# Reshaping a three-helix minibinder against *Paenibacillus* thioredoxin

## The target and the starting design

The target is thioredoxin from *Paenibacillus*, a member of a family of proteins that reduce disulfide bonds. The binder is a 77-residue minibinder made of three helices. Every structure here is modelled, and every shift in binding is a prediction, not a measurement.

Target sequence: MKRNLLIFGLALALAGLALFQHDRIDRNSSVYAAGRQELKVASPVPAFTLKGLDGGEYKVGGARDKPLMVNFWASWCGPCREEAPALKQVYDRYKGQFDLYAVNVTRGDELEAVKRFVNQAQFSFPVLLDTSGEAADAYRLLFVPTSFLIDRQGRLKEVIHVLPPDQLEDKIKRLIAS

Starting design: MEEEFRRFMDFLERMYRKFRRKGKKGLASLVEAIYLLMMLLYMMLESTPSPRERRKIERLMRQLMRQYKKMFKKLAA

In silico complex, binder last:
């Protein structure tokens, strides 16, 4: 009994420590992409078309004028709430040099909660509604938040999760320079 | 492991929505906590190069997925 509680407690502590050190996501980005044959680094990303909260239609896939960050999120997601200020800051700072589409996993979310989240976070980039889950399925999404950095040729450059604001900014600057 | 994990995370999303609709905020909060735990474990698994250590993490994850799937199905019934 008590040894099982110690093992669970140790597992939680190790998981927390690993997340605290942030470096593992950068180190494992190529490993993550290699484990997903349909979504490989340097390969074309799956295409999709979704409607936004603004009523517009947005397409992902193929060549573009600017690189793109596709951010998958949900309104109930605590880490998504924590990253939202950094997303707004980096987008506001570098808009015009890249696009950001915030794709809400609407299959498991509620539209009024999504609207409240977007209003509170003051998102200035398009919010897309994946109501059928087709975009999440095409990208084989494992959890939120997860972002896919896509170059001007429509190829996957990197997959990232929650990062400190300075690390996120560095990733966006590298995406822009690519 | 990837497909098994994805199905379990989808299951947690469904349970969160169900408990929220039923006004069971405590259970919904527990689902959120387990979602975060499993996310952290998956990120740790991906950052672990040793096949031996990866298998240990995978066993823990499968054990947790089985236990919580049973528990939430029972609580949602």
């Amino acid at each position: 009994m008590k040894r099982n509680l110690l093992i669970f407690g140790l597992a939680l502590a190790l998981a927390g420590l690993a997340l605290f050190q942030h470096d593992r996501i950068d180190r494992n980005s190529s490993v993550y992409a290699a484990g997903r044959q349909e979504l490989k680094v340097a390969s074309p990303v799956p295409a999709f078309t979704l409607k936004g909260l603004d009523g517009g239609e947005y397409k992902v896939g193929g060549a573009r004028d600017k690189p793109l960050m596709v951010n998958f999120w949900a309104s109930w997601c605590g880490p998504c709430r924590e990253e939202a200020p950094a997303l707004k800051q980096v987008y506001d700072r570098y808009k015009g040099q890249f696009d950001l589409y915030a794709v809400n996993v609407t299959r498991g979310d509620e539209l009024e909660a999504v609207k409240r989240f977007v209003n509170q976070a003051q998102f200035s980039f398009p919010v897309l509604l994946d109501t059928s889950g087709e975009a999440a399925d095409a990208y084989r999404l494992l959890f939120v938040p997860t972002s896919f950095l896509i170059d001007r040729q429509g190829r996957l450059k990197e997959v990232i999760h929650v990062l400190p604001p300075d690390q996120l900014e560095d990733k966006i600057k590298r995406l822009i320079a690519s | 492991m990837e497909e098994e994990f994805r199905r379990f995370m989808d299951f947690l999303e469904r349970m969160y929505r169900k408990f929220r609709r039923k006004g069971k905020k405590g259970l919904a909060s527990l689902v959120e906590a387990i979602y975060l735990l499993m996310m952290l474990l998956y990120m740790m698994l991906e950052s672990t190069p040793s096949p031996r250590e990866r298998r240990k993490i995978e066993r823990l994850m499968r054990q947790l997925m089985r236990q919580y799937k049973k528990m939430f199905k029972k609580l949602a019934a």

The starting design lies against a long, largely greasy helix near the target's N-terminus and against several loops, including those around Trp76, Arg107 and Phe143. Binder helix 1 brings Phe5 to the target's Leu142 and Phe143, Glu3 to a salt bridge with Arg140, and Tyr16 to Trp76, while Arg17 hydrogen-bonds to the backbone of Arg107. Binder helix 2 adds Tyr35, Met39, Tyr42 and Met43 around Phe143, with Met44 on the target's Leu14 and Ala18. Binder helix 3 has no listed contact with the target. Each candidate below edits the running best, which at first is this design.

## Glu32→Leu / Leu37→Val / Leu64→Asn

Q: In the starting design, Glu32 on helix 2 only grazes the target's Trp76, while Leu37 on helix 2 and Leu64 on helix 3 have no steady contact. What happens when they become Leu, Val and Asn?

A: This candidate is expected to be a much weaker binder, so the starting design remains the running best. The model does not settle on a reliable placement, so no new contacts can be read. The old contacts do not explain the drop either, and the three edits cannot be told apart.

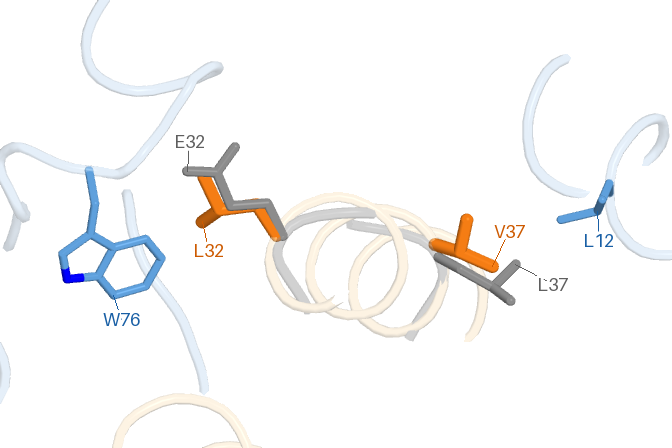
The binder edits Glu32→Leu and Leu37→Val laid onto the earlier design's pose, with the old side chains in gray, the new ones in orange and the target's Leu12 and Trp76 in blue. Dashes in these pictures mark polar contacts in a single prediction; only those that persist from model to model count as bonds in the text.

## Arg17→His / Tyr42→Gly / Glu46→Asp

Q: Arg17 holds the backbone of the target's Arg107, Tyr42 rests on Leu142 and Phe143, and Glu46 lies at the edge of Tyr32. What if they become His, Gly and Asp?

A: Predicted binding is greatly reduced, and the starting design stays in place. Again the pose is too uncertain to show what the new residues do. Gly has no side chain to replace Tyr42's aromatic ring, which may contribute, but the edits are not separated.

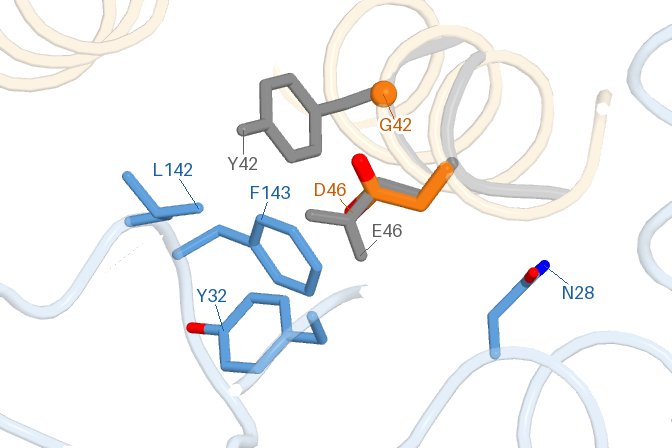
The binder edits Tyr42→Gly and Glu46→Asp laid onto the earlier design's pose, near the target's Asn28, Tyr32, Leu142 and Phe143.

## Glu13→Thr / Leu36→Ile / Leu64→Phe

Q: Glu13 on helix 1 sits on the target's Trp76, Leu36 on helix 2 makes only slight contact with Pro79, and Leu64 on helix 3 reaches nothing steadily. How does the design fare with Thr, Ile and Phe there?

A: This candidate is expected to be a stronger binder and becomes the running best, carrying all three edits forward. Thr13 keeps Trp76 and adds Gly108, Ile36 now rests on Pro79, and Phe64 lies against Ile7, Ala11 and Leu14 of the target's N-terminal helix. A large aromatic side chain among these nonpolar residues probably helps, though the gain belongs to the set.

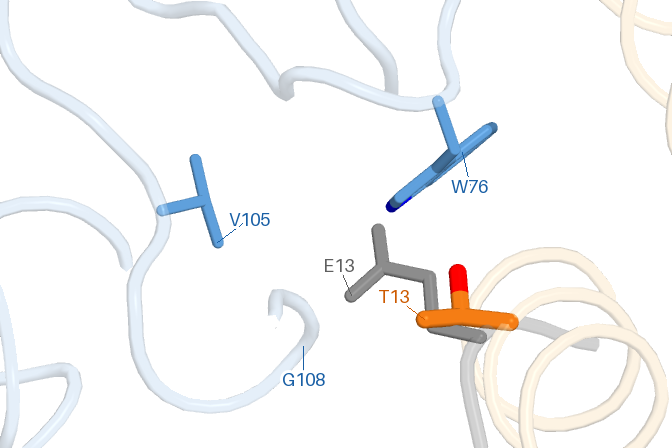
The binder edit Glu13→Thr beside the target's Trp76, Val105 and Gly108.

## Ile36→Glu / Met39→Arg

Q: On helix 2, Ile36 now covers the target's Pro79 and Met39 lies on Phe143. What follows if both greasy residues become charged, as Glu and Arg?

A: Predicted binding is improved again, and both edits join the running best. Glu36 still touches Pro79 and Arg39 still touches Phe143. Elsewhere, binder Asp10 gains a salt bridge with the target's Arg107 and binder Arg6 reaches Leu141, while Thr13 loses Gly108. The new charges keep the old neighbours, but the contacts do not show which edit matters more.

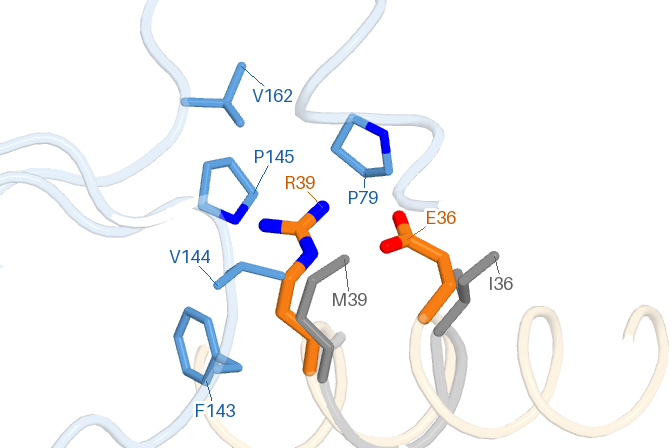
The binder edits Ile36→Glu and Met39→Arg near the target's Pro79, Phe143, Val144, Pro145 and Val162.

## Glu3→Met / Glu36→Lys

Q: Glu3 on helix 1 forms a salt bridge with the target's Arg140, and Glu36 on helix 2 rests on Pro79. Can Met and Lys take their places?

A: The candidate is expected to be a far weaker binder, and the running best is kept. Neither new residue holds a steady contact, and binder Arg6 and Met43 also lose contacts, with Leu141 and His22. Uncharged Met cannot pair with Arg140, which probably contributes, although Glu36→Lys changes at the same time.

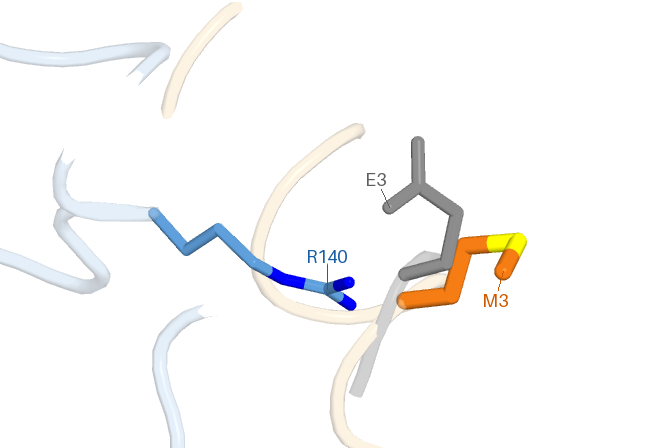
The binder edit Glu3→Met beside the target's Arg140.

## Glu3→Asp / Tyr35→Lys / Met43→Ser

Q: Glu3 pairs with the target's Arg140, Tyr35 covers Trp76, Phe143 and Val144 while hydrogen-bonding to Val144's backbone, and Met43 lies on His22 and Phe143. What do Asp, Lys and Ser do instead?

A: Predicted binding falls sharply, leaving the running best as it was. No dependable pose emerges, so the new contacts are unknown. Lys and Ser would put less nonpolar surface against this patch than Tyr and Met, a plausible reason, but the share of each edit stays open.

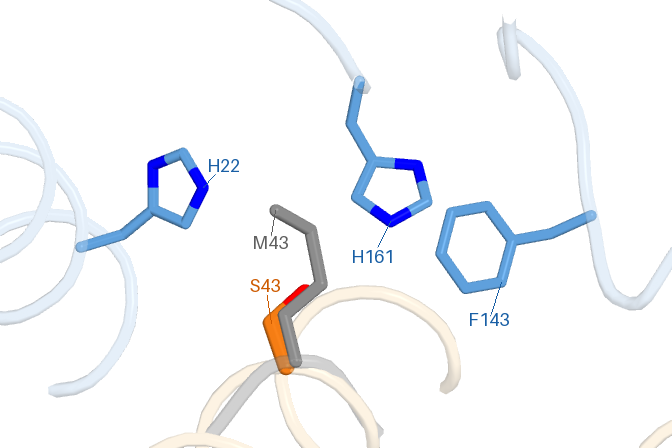
The binder edit Met43→Ser laid onto the earlier design's pose, near the target's His22, Phe143 and His161.

## Phe5→Val

Q: Phe5 on helix 1 sits against the target's Leu142 and Phe143. Is the smaller, still greasy Val enough?

A: This candidate is expected to be a weaker binder, so Phe5 stays. Val5 has no steady contact with the target; binder Met9 picks up Leu142, but Met43 loses Phe143. The likely reason is size, since Val is too small to replace the aromatic ring. As a single edit, this result belongs to position 5 alone.

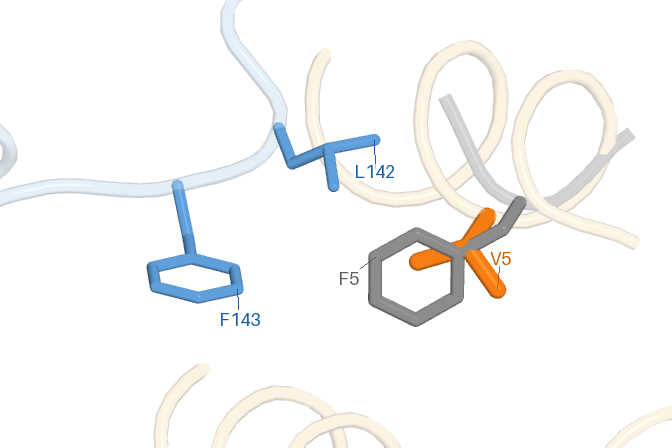
The binder edit Phe5→Val beside the target's Leu142 and Phe143.

## Arg6→Tyr / Arg17→Lys

Q: Arg6 lies along the target's Arg140, Leu141 and Leu142, despite sharing Arg140's charge. Arg17 bonds to the backbone of Arg107 and forms a salt bridge with Glu110. What if they become Tyr and Lys?

A: Predicted binding is greatly reduced, and neither edit is carried forward. Tyr6 gains a hydrogen bond to Asp137 but loses Leu142. Lys17 bonds to the backbone of Thr106 and Asp109 but gives up the salt bridge with Glu110. That lost pairing may matter, though the contacts do not fully account for so large a drop.

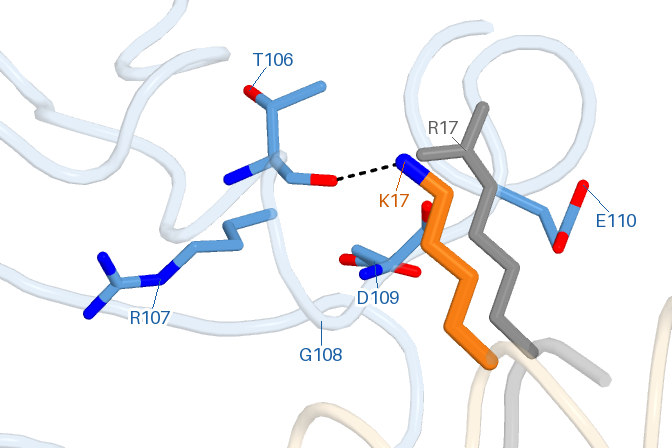
The binder edit Arg17→Lys near the target's Thr106, Arg107, Gly108, Asp109 and Glu110.

## Glu2→Gln / Arg54→Asp

Q: Glu2 at the start of helix 1 lies near the target's Glu38, a like charge, while Arg54 on helix 3 has no steady contact. Do Gln and Asp alter the picture?

A: Predicted binding is essentially unchanged, and the running best stands. Gln2 hydrogen-bonds to the backbone of Arg36 and touches Glu38 and Leu142, while Asp54 comes only marginally close to Arg36. Removing the like charge at position 2 might be expected to help, but binder Glu3 now sits near Glu38 instead, and Met43 loses His22.

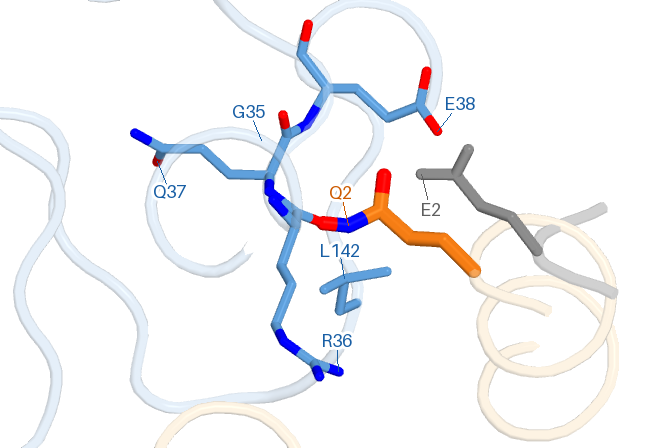
The binder edit Glu2→Gln near the target's Gly35, Arg36, Gln37, Glu38 and Leu142.

## Tyr16→Thr / Arg17→His

Q: Tyr16 covers the target's Trp76, and its neighbour Arg17 holds Arg107's backbone and Glu110. What happens with Thr and His?

A: The candidate is expected to bind much more weakly, so both original residues remain. Thr16 scarcely reaches Trp76, and His17 touches Glu110 without the salt bridge or the backbone bond. Loss of size at one position and of a firm positive charge at the other both fit, but they cannot be weighed separately.

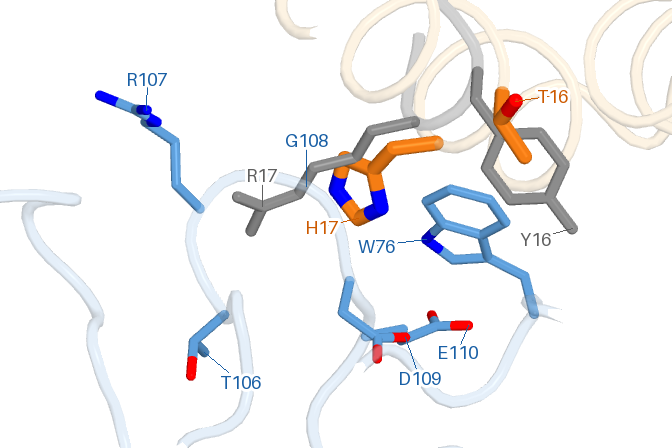
The binder edits Tyr16→Thr and Arg17→His near the target's Trp76, Thr106, Arg107, Gly108, Asp109 and Glu110.

## Arg39→Phe

Q: Arg39 on helix 2 lies on the target's Phe143. Would an aromatic Phe serve better beside another aromatic ring?

A: Predicted binding is strongly reduced, and Arg39 is retained. Phe39 still touches Phe143, so that contact does not explain the loss. The missing positive charge is a possible reason, and here the edit stands alone.

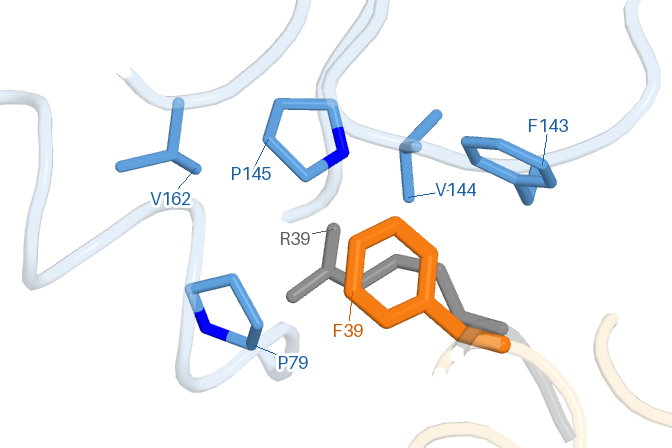
The binder edit Arg39→Phe near the target's Phe143, Val144, Pro145, Val162 and Pro79.

## Tyr16→Arg

Q: Tyr16 again covers the target's Trp76. What if this position carries a long, positively charged Arg?

A: This candidate is expected to be a stronger binder and becomes the running best. Arg16 keeps Trp76, hydrogen-bonds to the backbone of Gly108 and forms a salt bridge with Glu110, while binder Arg17 and Arg21 give up their own salt bridges with Glu110. The likely advantage is that one side chain covers Trp76 and also answers a negative charge.

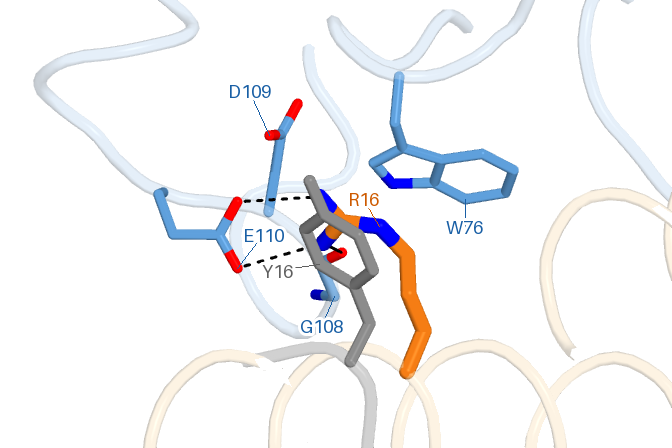
The binder edit Tyr16→Arg near the target's Trp76, Gly108, Asp109 and Glu110.

## Asp10→Ile / Arg17→Lys / Met43→Leu

Q: Asp10 forms a salt bridge with the target's Arg107, Arg17 bonds to the backbone of Thr106, Arg107 and Asp109, and Met43 lies on Ile25 and Phe143. How do Ile, Lys and Leu compare?

A: Predicted binding is improved, and all three edits enter the running best. Ile10 makes only fleeting contact with Arg107 and Asp137, so a salt bridge is lost. Lys17 keeps the same backbone bonds, and Leu43 adds Ser29 to its neighbours. Lys17's retained positive charge and Leu43's nonpolar character suit their places, but the contacts do not show which edit brings the gain.

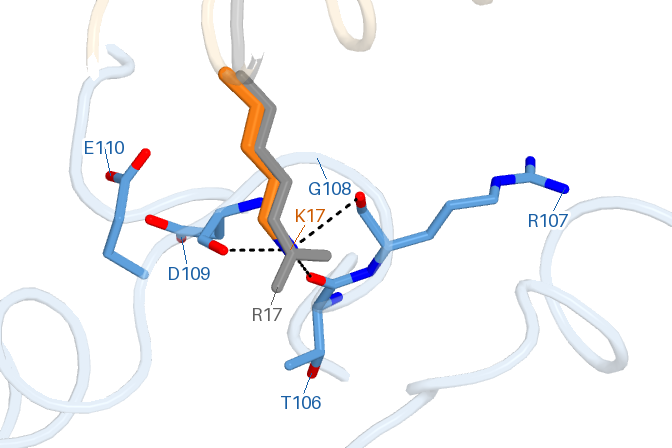
The binder edit Arg17→Lys near the target's Thr106, Arg107, Gly108, Asp109 and Glu110.

## Glu2→Arg / Arg20→Lys

Q: Glu2 touches the target's Leu142, and Arg20 skims Glu110. What does reversing the charge at position 2 do, with Lys at position 20?

A: Predicted binding is about the same, so the running best does not change. Arg2 gains a salt bridge with Glu38 and a hydrogen bond to Arg140's backbone, yet it also lies near Arg140's like charge, which may offset the benefit. Lys20 still only skims Glu110.

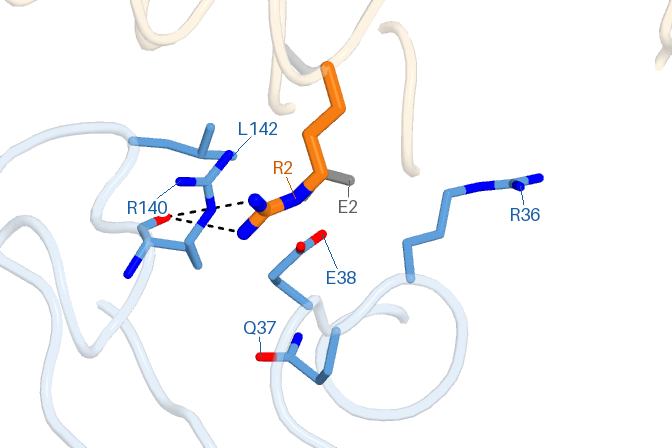
The binder edit Glu2→Arg near the target's Arg36, Gln37, Glu38, Arg140 and Leu142.

## Glu2→Arg / Thr13→Met

Q: Glu2 sits on the target's Leu142 and Thr13 on Trp76. What if Arg at position 2 comes with a larger, greasier Met at position 13?

A: Predicted binding shows no real change, and neither edit is adopted. Arg2 again pairs with Glu38, and Met13 reaches Val105 and Gly108 as well as Trp76. The added contacts bring no predicted gain, and the model gives no clear reason.

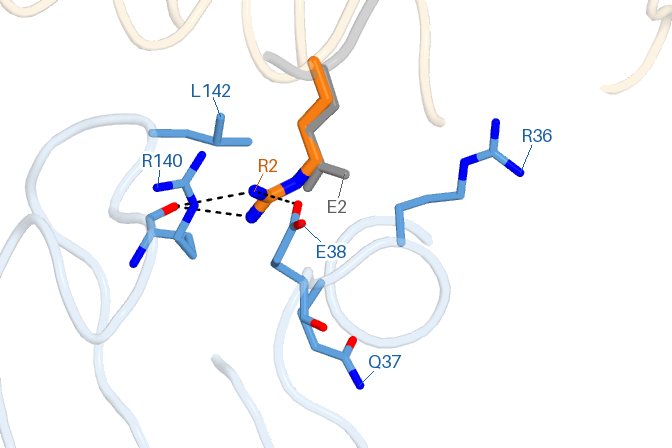
The binder edit Glu2→Arg near the target's Arg36, Gln37, Glu38, Arg140 and Leu142.

## The overall best design

The overall best is the candidate that brought in Ile10, Lys17 and Leu43. It also carries Thr13, Arg16, Glu36, Arg39 and Phe64, and it is expected to be a much stronger binder than the starting design.

Final design: MEEEFRRFMIFLTRMRKKFRRKGKKGLASLVEAIYELMRLLYLMLESTPSPRERRKIERLMRQFMRQYKKMFKKLAA

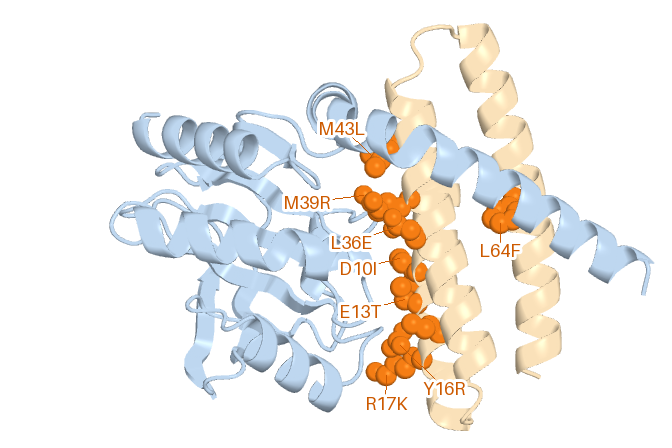
The whole final complex, with the target in pale blue, the binder in pale orange and the side chains that differ from the start as orange spheres.

## What this target wants from a binder

Q: Which positions carry the interface, and what does each seem to need?

A: The predictions favor a large aromatic at position 5, against the target's Leu142 and Phe143; Val alone weakens the design. They favor Arg at position 16, where it meets Trp76 and Glu110, and Arg at position 39, where Phe alone is much worse. In the final model Arg39 also pairs with the target's Asp26.

Other lessons are less certain because edits came together. Glu3 looks worth keeping opposite Arg140, since both sets that replace it do badly. Position 17 seems to want a positive charge: His appears only in poor sets, while Lys appears in one poor set and one good one. Nonpolar Leu or Met suits position 43 better than Ser, as far as the sets show, and Phe64 fits the greasy N-terminal helix. Tyr35 and Tyr42 cover the Phe143 region, and the sets that remove them fare badly.

Q: What is best avoided, and where is there freedom?

A: The predictions advise against shrinking the aromatic at position 5, and against assuming that a greasy residue always suits a greasy neighbour, as position 39 shows. Position 2 appears tolerant, with Glu, Gln and Arg all giving similar predictions. New contacts alone are no guarantee of a better design.